Replacements in a nanobody directed at a rhodanese protein from Methylococcales

Target, the rhodanese protein: MIDVKEDFVLIDAHPTEEYNLAYIDGARHFGFQSNHLGNWEKDVAMPNNPTKEDYRAVLGSDKNKKIVIYCGLTKCGRSHNAASWAKKLGYTNLYRMPGGISAWIDAGYSYKTNLNK

Starting nanobody binder, numbered sequentially along the chain: EVQLQASGGGFVQPGGSLRLSCAASGSLDDVMFVGWFRQAPGKEREFVSAILLYRGSRSYYADSVKGRFTISRDNSKNTVYLQMNSLRAEDTATYYCAPLSDEYDYDDEDYWGQGTQVTVSS

Computed backbone of the complex, before any changes:
């Protein structure tokens, strides 16, 4: 279970379609495809063709800071892809959240949406 | 891997109603949301509505359809519905339903399927 009050960066690796529906409070968004191809343009699942510099901005300037990355529960290839690229960009303290946002929601914890109700 | 089939489209006058169906051909257990999207000729596919299949069964709507459309699920029939009321000409589009999950490639044409046509005209 992640305590979002701890001093770490939380990354939601879902495409925008899923991020807009549900994300953990405090998560920063940078979406990746499920299949890690090692090609930036094919691996990113974000609008407007963001750059590696845009991802660095999301990850933060301190490459030793704890970073936790999540996606859904099963076959969490998006968080693997996000972590693989962060490692290539020099980030050294990377973790993936077991169970993803699905486990978070099933446990009854609150979450945010960009679709105001 | 689940397949979703959209149906129930048709011709309707402005102010009318239609109910679309999204029938699943497999288990939805690993699917987080079922979403409805639409695409009018010459326009990009846009989000319409989604329903969370996990705890609490939450519904989501695009601002353009909020208050007019209602998404619902019938677990006994493995089917998601989109009730569309107070239809307007700008609602004319092909409507698609799709599973939102980690394992799908949203760029794959087969993922979206055929959809169902809704035409709102006097």
């Amino acid at each position: 279970m992640i305590d979002v009050k701890e001093d770490f960066v939380l990354i939601d690796a879902h495409p925008t379609e899923e991020y807009n529906l549900a994300y953990i409070d405090g998560a920063r968004h940078f979406g990746f495809q499920s299949n890690h191809l090692g090609n930036w343009e094919k691996d990113v699942a974000m609008p407007n063709n963001p750059t590696k510099e845009d991802y660095r901005a999301v990850l933060g300037s301190d490459k030793n800071k704890k970073i936790v990355i999540y996606c859904g529960l099963t076959k969490c290839g998006r968080s693997h892809n996000a972590a693989s690229w962060a490692k290539k960009l020099g980030y050294t303290n990377l973790y993936r959240m077991p169970g993803g946002i699905s486990a978070w929601i099933d446990a009854g914890y609150s979450y945010k949406t960009n679709l105001n109700k | 891997e689940v397949q979703l089939q959209a149906s129930g489209g048709g011709f309707v006058q402005p102010g009318g109603s239609l109910r679309l169906s999204c029938a699943a051909s497999g288990s939805l257990d690993d699917v987080m949301f079922v979403g409805w999207f639409r695409q009018a000729p010459g326009k990009e596919r846009e989000f319409v509505s989604a329903i969370l299949l996990y705890r609490g069964s939450r519904s989501y709507y695009a601002d353009s359809v909020k208050g007019r459309f209602t998404i619902s699920r019938d677990n006994s029939k493995n089917t998601v519905y989109l009730q569309m009321n107070s239809l307007r000409a700008e609602d004319t589009a092909t409507y698609y339903c799709a599973p939102l999950s980690d394992e799908y490639d949203y760029d794959d044409e087969d993922y979206w399927g055929q959809g169902t046509q809704v035409t709102v005209s006097s």

All structures and effects on binding described here come from computer prediction, not from laboratory measurement.

1. What does M32L+E103D do to the starting binder? M32, in the CDR1 loop, rests against target I101, while E103, in CDR3, only grazes target S34. Result: The mutant scores far below the start, which remains the parent sequence. No reliable binding arrangement emerges. Both replacements keep the chemical class but alter shape or reach, and either could be responsible.

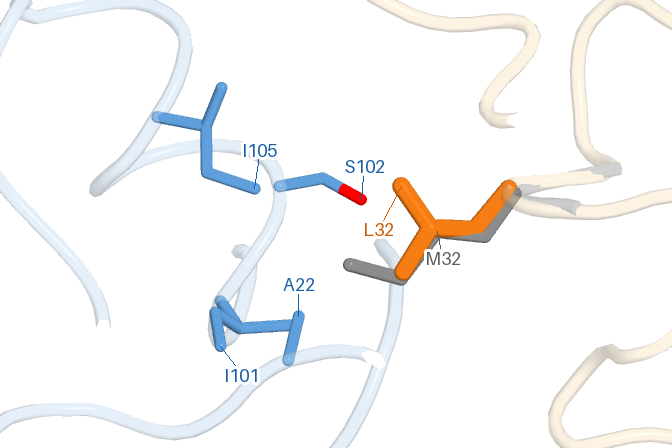
Binder M32L beside target A22, I101, S102 and I105, with the old side chain in gray, the new one in orange and the target's residues in blue. Here and below, any dashes link polar atoms that lie close in one sampled model; a bond that most other predictions lack is treated as absent in the text.

2. How does E103W fare on its own? The binder's glutamate has just that slight contact with target S34. Result: The modelled interface deteriorates sharply, and the mutant cannot be placed with confidence. A lightly engaged position is not necessarily a free one: the large indole may not fit, or the negative charge may matter.

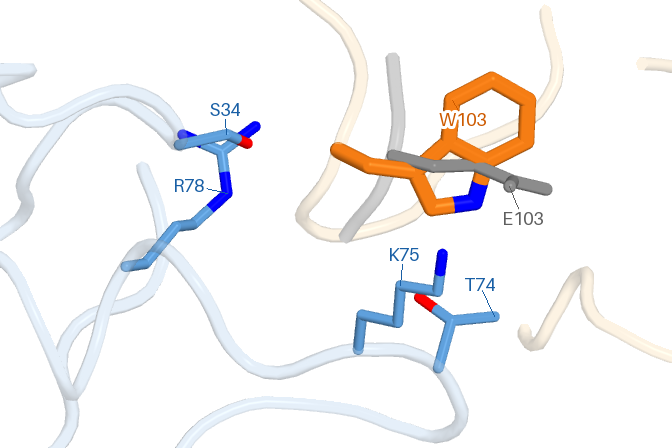
Binder E103W with target S34, T74, K75 and R78.

3. What follows from A50S+Y54H, both in CDR2? Binder A50 lies against target L21, and binder Y54 against target S102. Result: Predicted binding is much weaker, with no dependable docking. A hydroxyl beside a leucine could be costly, as could the smaller ring at 54, but this mutant cannot separate them.

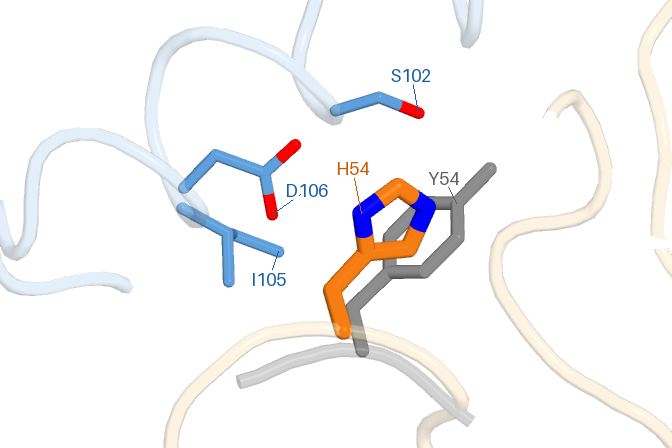
Binder Y54H with target S102, I105 and D106.

4. What is the effect of F33W+R58L? The binder's F33, in CDR1, contacts target L21, and its R58, in CDR2, leans on target Y111. Result: This pair scores far below the parent sequence, and its position on the target is uncertain. Tryptophan may crowd L21, or leucine may lack the reach and charge of arginine.

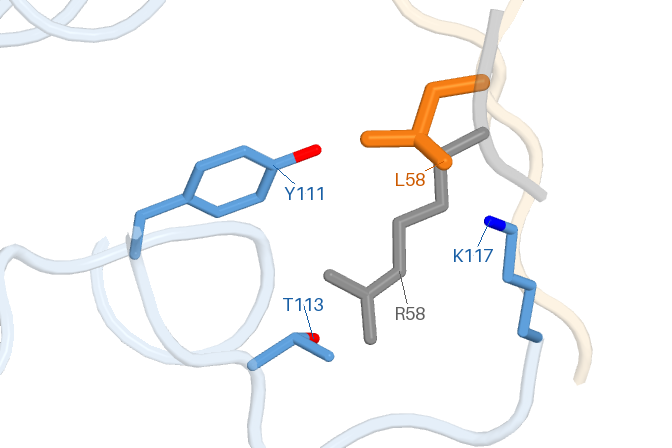
Binder R58L with target Y111, T113 and K117.

5. And F33I+L52V? Binder F33 touches target L21, while L52, in CDR2, only brushes target I105 and Y111. Result: The mutant is predicted to bind far more weakly, and no convincing complex forms. Both new side chains are smaller and branch near the backbone, so they may leave this nonpolar patch poorly filled.

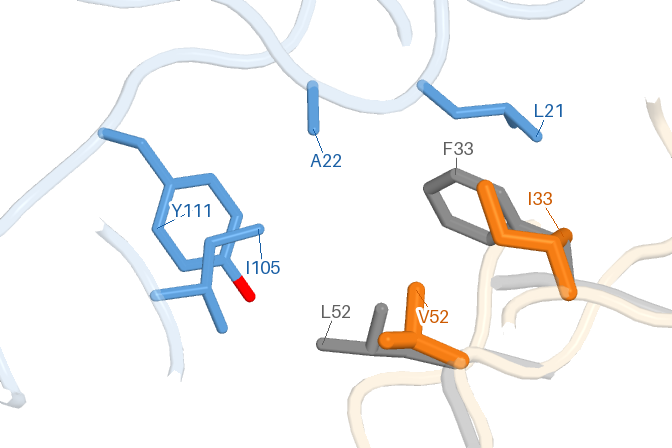
Binder F33I and L52V, laid onto the earlier design's pose, with target L21, A22, I105 and Y111.

6. What happens with F33I+D102E? Besides the binder's F33 contact with target L21, this involves D102 in CDR3. That aspartate forms a salt bridge with target R78, lies against C71 and G72, and hydrogen-bonds to the G72 backbone. Its own backbone bonds to target S34 and R78, and the like charge of target E18 is close by. Result: The modelled interface deteriorates severely, leaving no trustworthy placement. A longer acid could upset this network, but F33I is also present and may suffice.

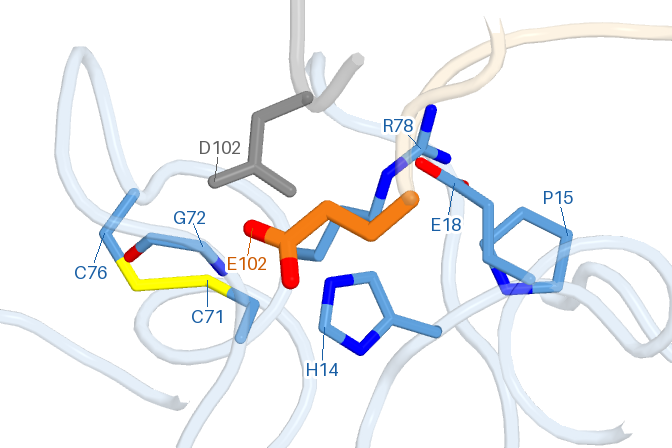
Binder D102E, laid onto the earlier design's pose, with target H14, P15, E18, C71, G72, C76 and R78.

7. Where does R55H+Y104N lead? Binder R55, in CDR2, rests on target D106 and hydrogen-bonds to its backbone. Binder Y104, in CDR3, bonds to target R78 through its own backbone. Result: Predicted binding is about unchanged, and the parent sequence stays. H55 only skims target I105 and D106. N104 keeps the backbone bond and adds a hydrogen bond to target E18, while binder S101 loses its backbone bond to E18 and Y106 its packing there. Gains and losses may cancel.

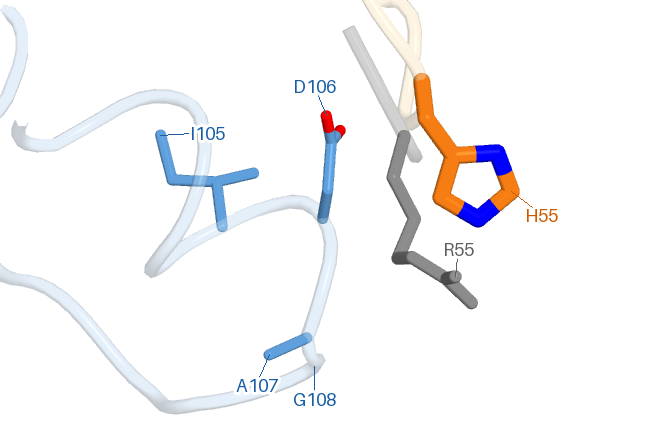
Binder R55H with target I105, D106, A107 and G108.

8. How does the binder respond to F33Y+R58G? The two old side chains lie against target L21 and Y111, respectively. Result: The mutant falls far below the parent sequence and finds no reliable pose. Tyrosine brings a hydroxyl to a nonpolar contact, while glycine removes a side chain and loosens the backbone. Either might explain the drop.

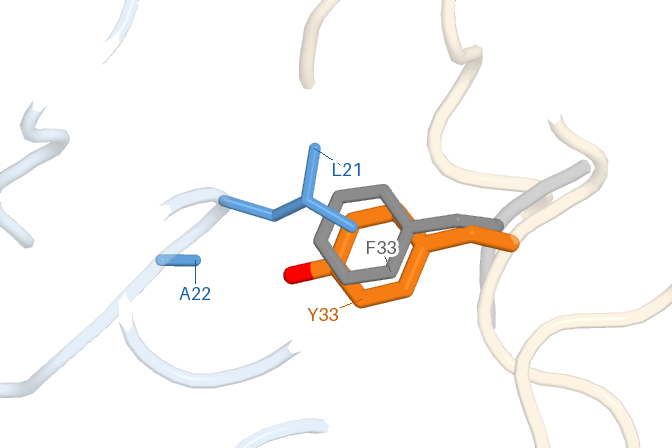
Binder F33Y with target L21 and A22.

9. What about R55L+L100I? Binder R55 engages target D106, and L100, in CDR3, sits against target E18. Result: These replacements are predicted to weaken binding greatly, with no credible arrangement of the two chains. Leucine's side chain cannot hydrogen-bond as arginine's does, and isoleucine shifts a branch toward the backbone; their shares are unknown.

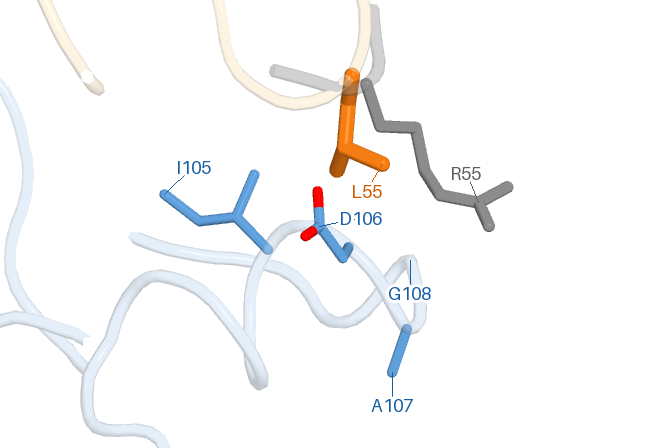
Binder R55L, laid onto the earlier design's pose, with target I105, D106, A107 and G108.

10. What comes of putting two charges into CDR3 with L100E+Y104R? Binder L100 contacts target E18, and the Y104 backbone bonds to target R78. Result: The mutant scores below the parent sequence. E100 now lies against target L73, perhaps repelled by E18, and R104 retains the backbone bond. Binder F33, L52 and Y54 gain packing on target E18, Y111 and I105, respectively, but binder D102 loses its bond to S34. Like charges near E18 and R78 may outweigh the added packing.

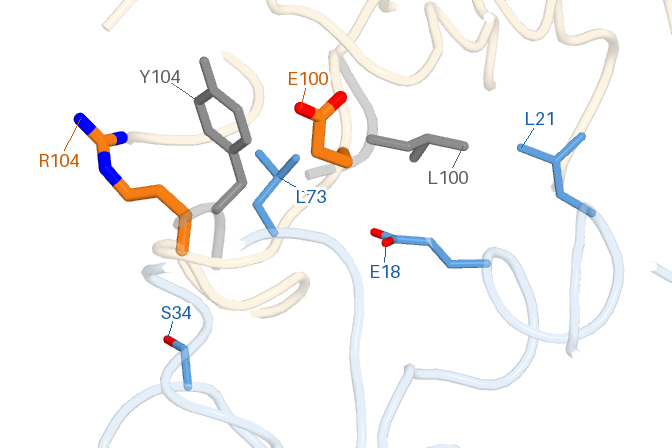
Binder L100E and Y104R with target E18, L21, S34 and L73.

11. How does Y54R+S101H compare? Binder Y54 rests on target S102, and S101, in CDR3, makes backbone hydrogen bonds to target E18 and R78. Result: The modelled interface improves, and this mutant becomes the parent sequence. R54 lightly touches target L73, S102, I105 and D106, while H101 keeps the bond to E18 but not to R78. These contacts hardly explain the gain. Arginine may suit the acidic D106, and histidine may fill space that serine leaves empty.

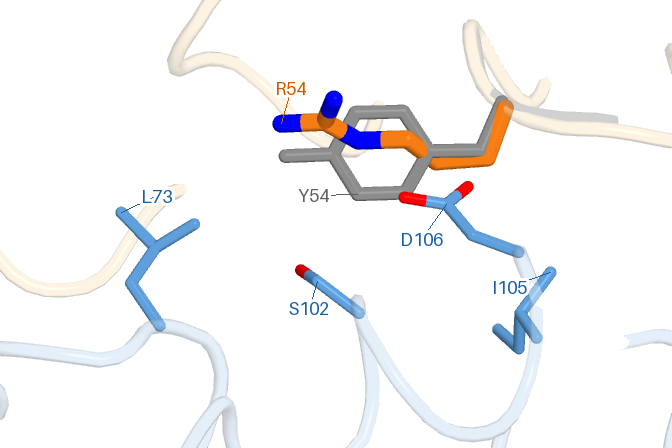
Binder Y54R with target L73, S102, I105 and D106.

12. What does L52R+E103D do on this background? Binder L52 barely reaches target I105 and Y111, and E103 barely reaches target S34. Result: The mutant is predicted to bind more tightly, and both replacements are carried forward. R52 hydrogen-bonds to target Y111. D103 bonds to target S34 and the G77 backbone and nestles against C76. Binder M32 moves from target I101 to I105, and F33 adds A22 and I105, though binder F47 and R55 let go of L21 and G108, respectively. Turning marginal contacts into hydrogen bonds probably helps. E103D also appears in mutant 1, so its effect may depend on its companions.

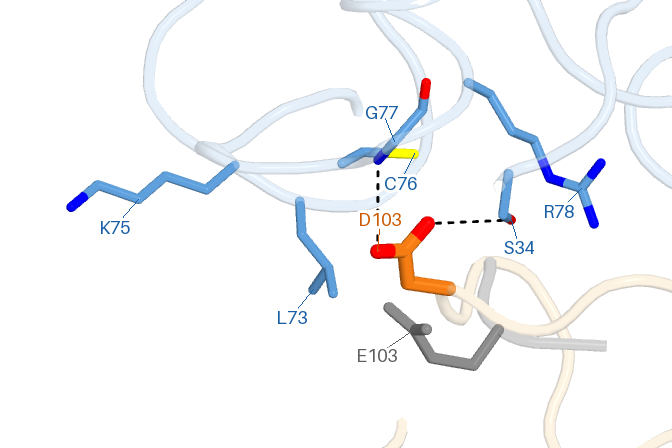
Binder E103D with target S34, L73, K75, C76, G77 and R78.

13. What is the outcome of F33Y+R55K? Binder F33 now spans target L21, A22 and I105, while R55 lies along I105 and D106. Result: The modelled interface deteriorates greatly. Y33 keeps only L21, and K55 bonds to the target's D106 backbone. Binder F47 regains L21, but H101 loses packing on target A22 and I101, and D103 loses its bond to S34. The hydroxyl may disturb a snug nonpolar site, although the lysine could contribute.

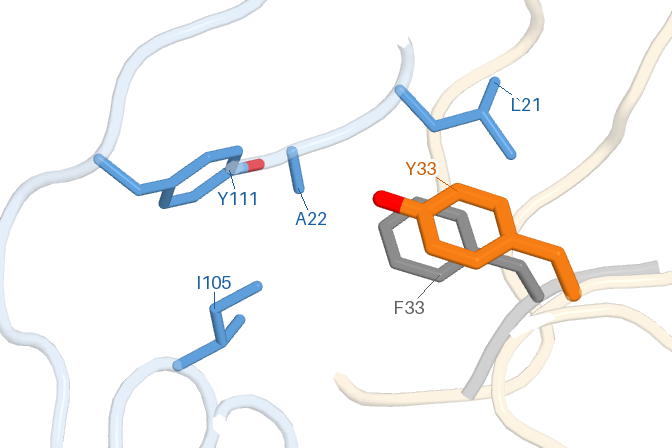
Binder F33Y with target L21, A22, I105 and Y111.

14. What does V31L do alone? This CDR1 valine of the binder has no lasting contact with the target. Result: The mutant scores above the parent sequence and takes its place. L31 makes no steady target contact either, so the contacts offer no explanation. It may help position the loop that carries binder M32 and F33.

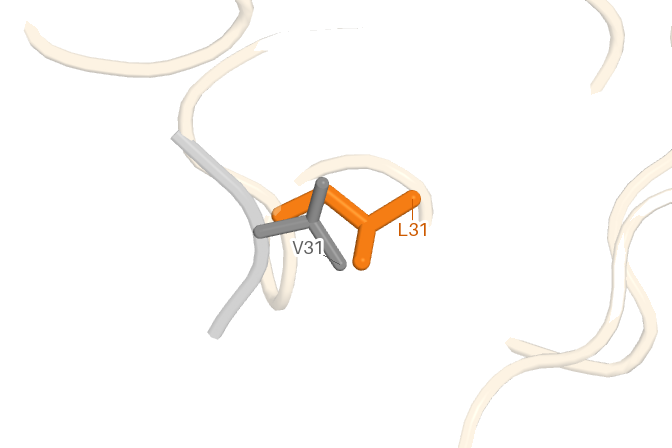
Binder V31L, with no target residue close enough to be drawn.

15. How does R54K+H101W turn out? In the parent sequence, binder R54 forms a salt bridge with target D106. Binder H101 fits among target H14, E18, A22 and I101 and hydrogen-bonds with E18. Result: Binding is predicted to be far weaker. K54 scarcely meets D106. W101 additionally reaches target G72, S102 and I105 but loses the bond to the E18 backbone. Binder R55 gains a bond to the D106 backbone, yet F33 loses A22 and I105, and binder Y61 loses its backbone bond to target N116. The missing salt bridge, or a bulky ring displacing its neighbors, could be the cause.

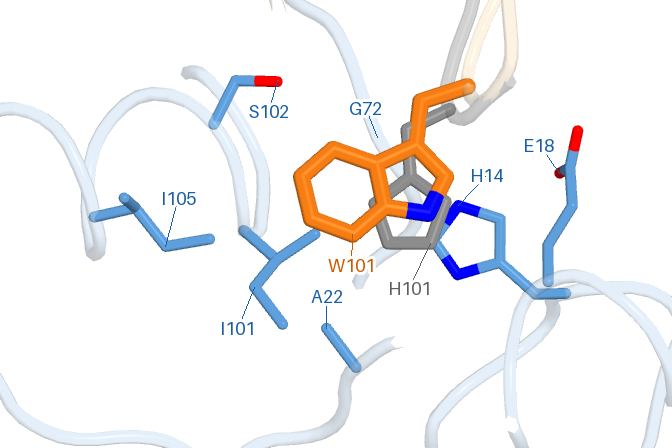
Binder H101W with target H14, E18, A22, G72, I101, S102 and I105.

16. What happens when L100I stands alone? The binder's leucine now touches target E18 and L21. Result: The replacement is predicted to weaken binding and is not kept. I100 touches the same residues, but in the binder's framework F37 loses target E17, and Y61 and D63 lose their hydrogen bonds to target N116. The different branching may tilt the binder enough to loosen distant contacts.

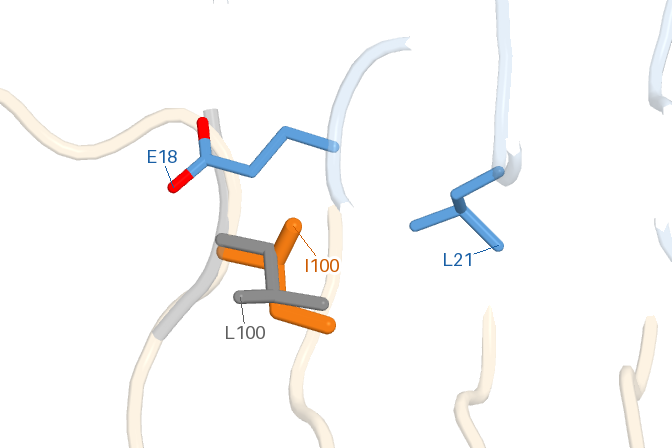
Binder L100I with target E18 and L21.

17. What does R55Y bring? The binder's arginine lies against target I105 and D106. Result: This mutant scores below the parent sequence, which is retained. Y55 keeps both contacts and adds a hydrogen bond to D106, so the contacts do not account for the decline. An extra bond does not guarantee a better prediction.

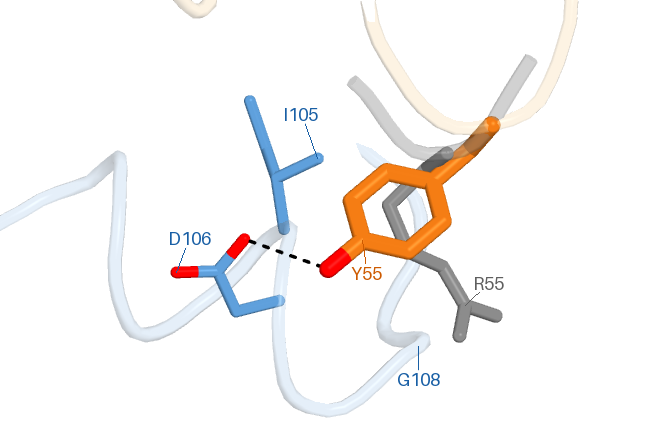
Binder R55Y with target I105, D106 and G108.

The best design overall is mutant 14, which carries V31L+L52R+Y54R+S101H+E103D. It scores far above the start, and its interface is predicted with confidence.

Its sequence is: EVQLQASGGGFVQPGGSLRLSCAASGSLDDLMFVGWFRQAPGKEREFVSAIRLRRGSRSYYADSVKGRFTISRDNSKNTVYLQMNSLRAEDTATYYCAPLHDDYDYDDEDYWGQGTQVTVSS

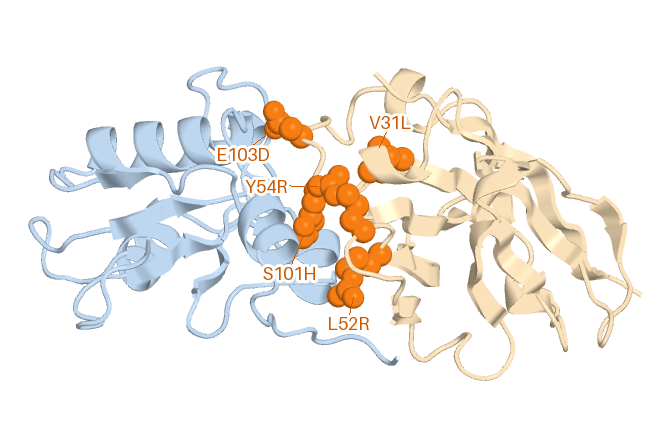
The whole final complex, with the target in pale blue, the binder in pale orange and the side chains that differ from the start as orange spheres.

What does this target want from a binder? The predictions favor nonpolar cover for target L21, A22 and I105, supplied by binder M32, F33, A50, Y60 and L100. Every mutant replacing F33 scores far lower, though each carries a second replacement. At 100, leucine is preferred to isoleucine. Just outside the interface, leucine is preferred to valine at 31.

Around that patch, the predictions favor polar side chains of suitable reach: arginine at 52 to bond with target Y111, arginine at 54 to pair with D106, histidine at 101 beside H14 and E18, and aspartate at 103 for S34 and the G77 backbone. These arrive in pairs, so none earns sole credit. Binder R55 lies along target I105 and D106, D105 bonds to S34 and N35, and Y106 bonds to E18. Position 104 holds target R78 through its backbone, and the framework's Y61 and D63 secure target N116.

The predictions argue against tryptophan at 103 and tyrosine at 55 and, less directly, against an acid at 100 or extra bulk at 101. Even conservative replacements call for caution here, because a small change in shape can cost contacts far across the modelled interface.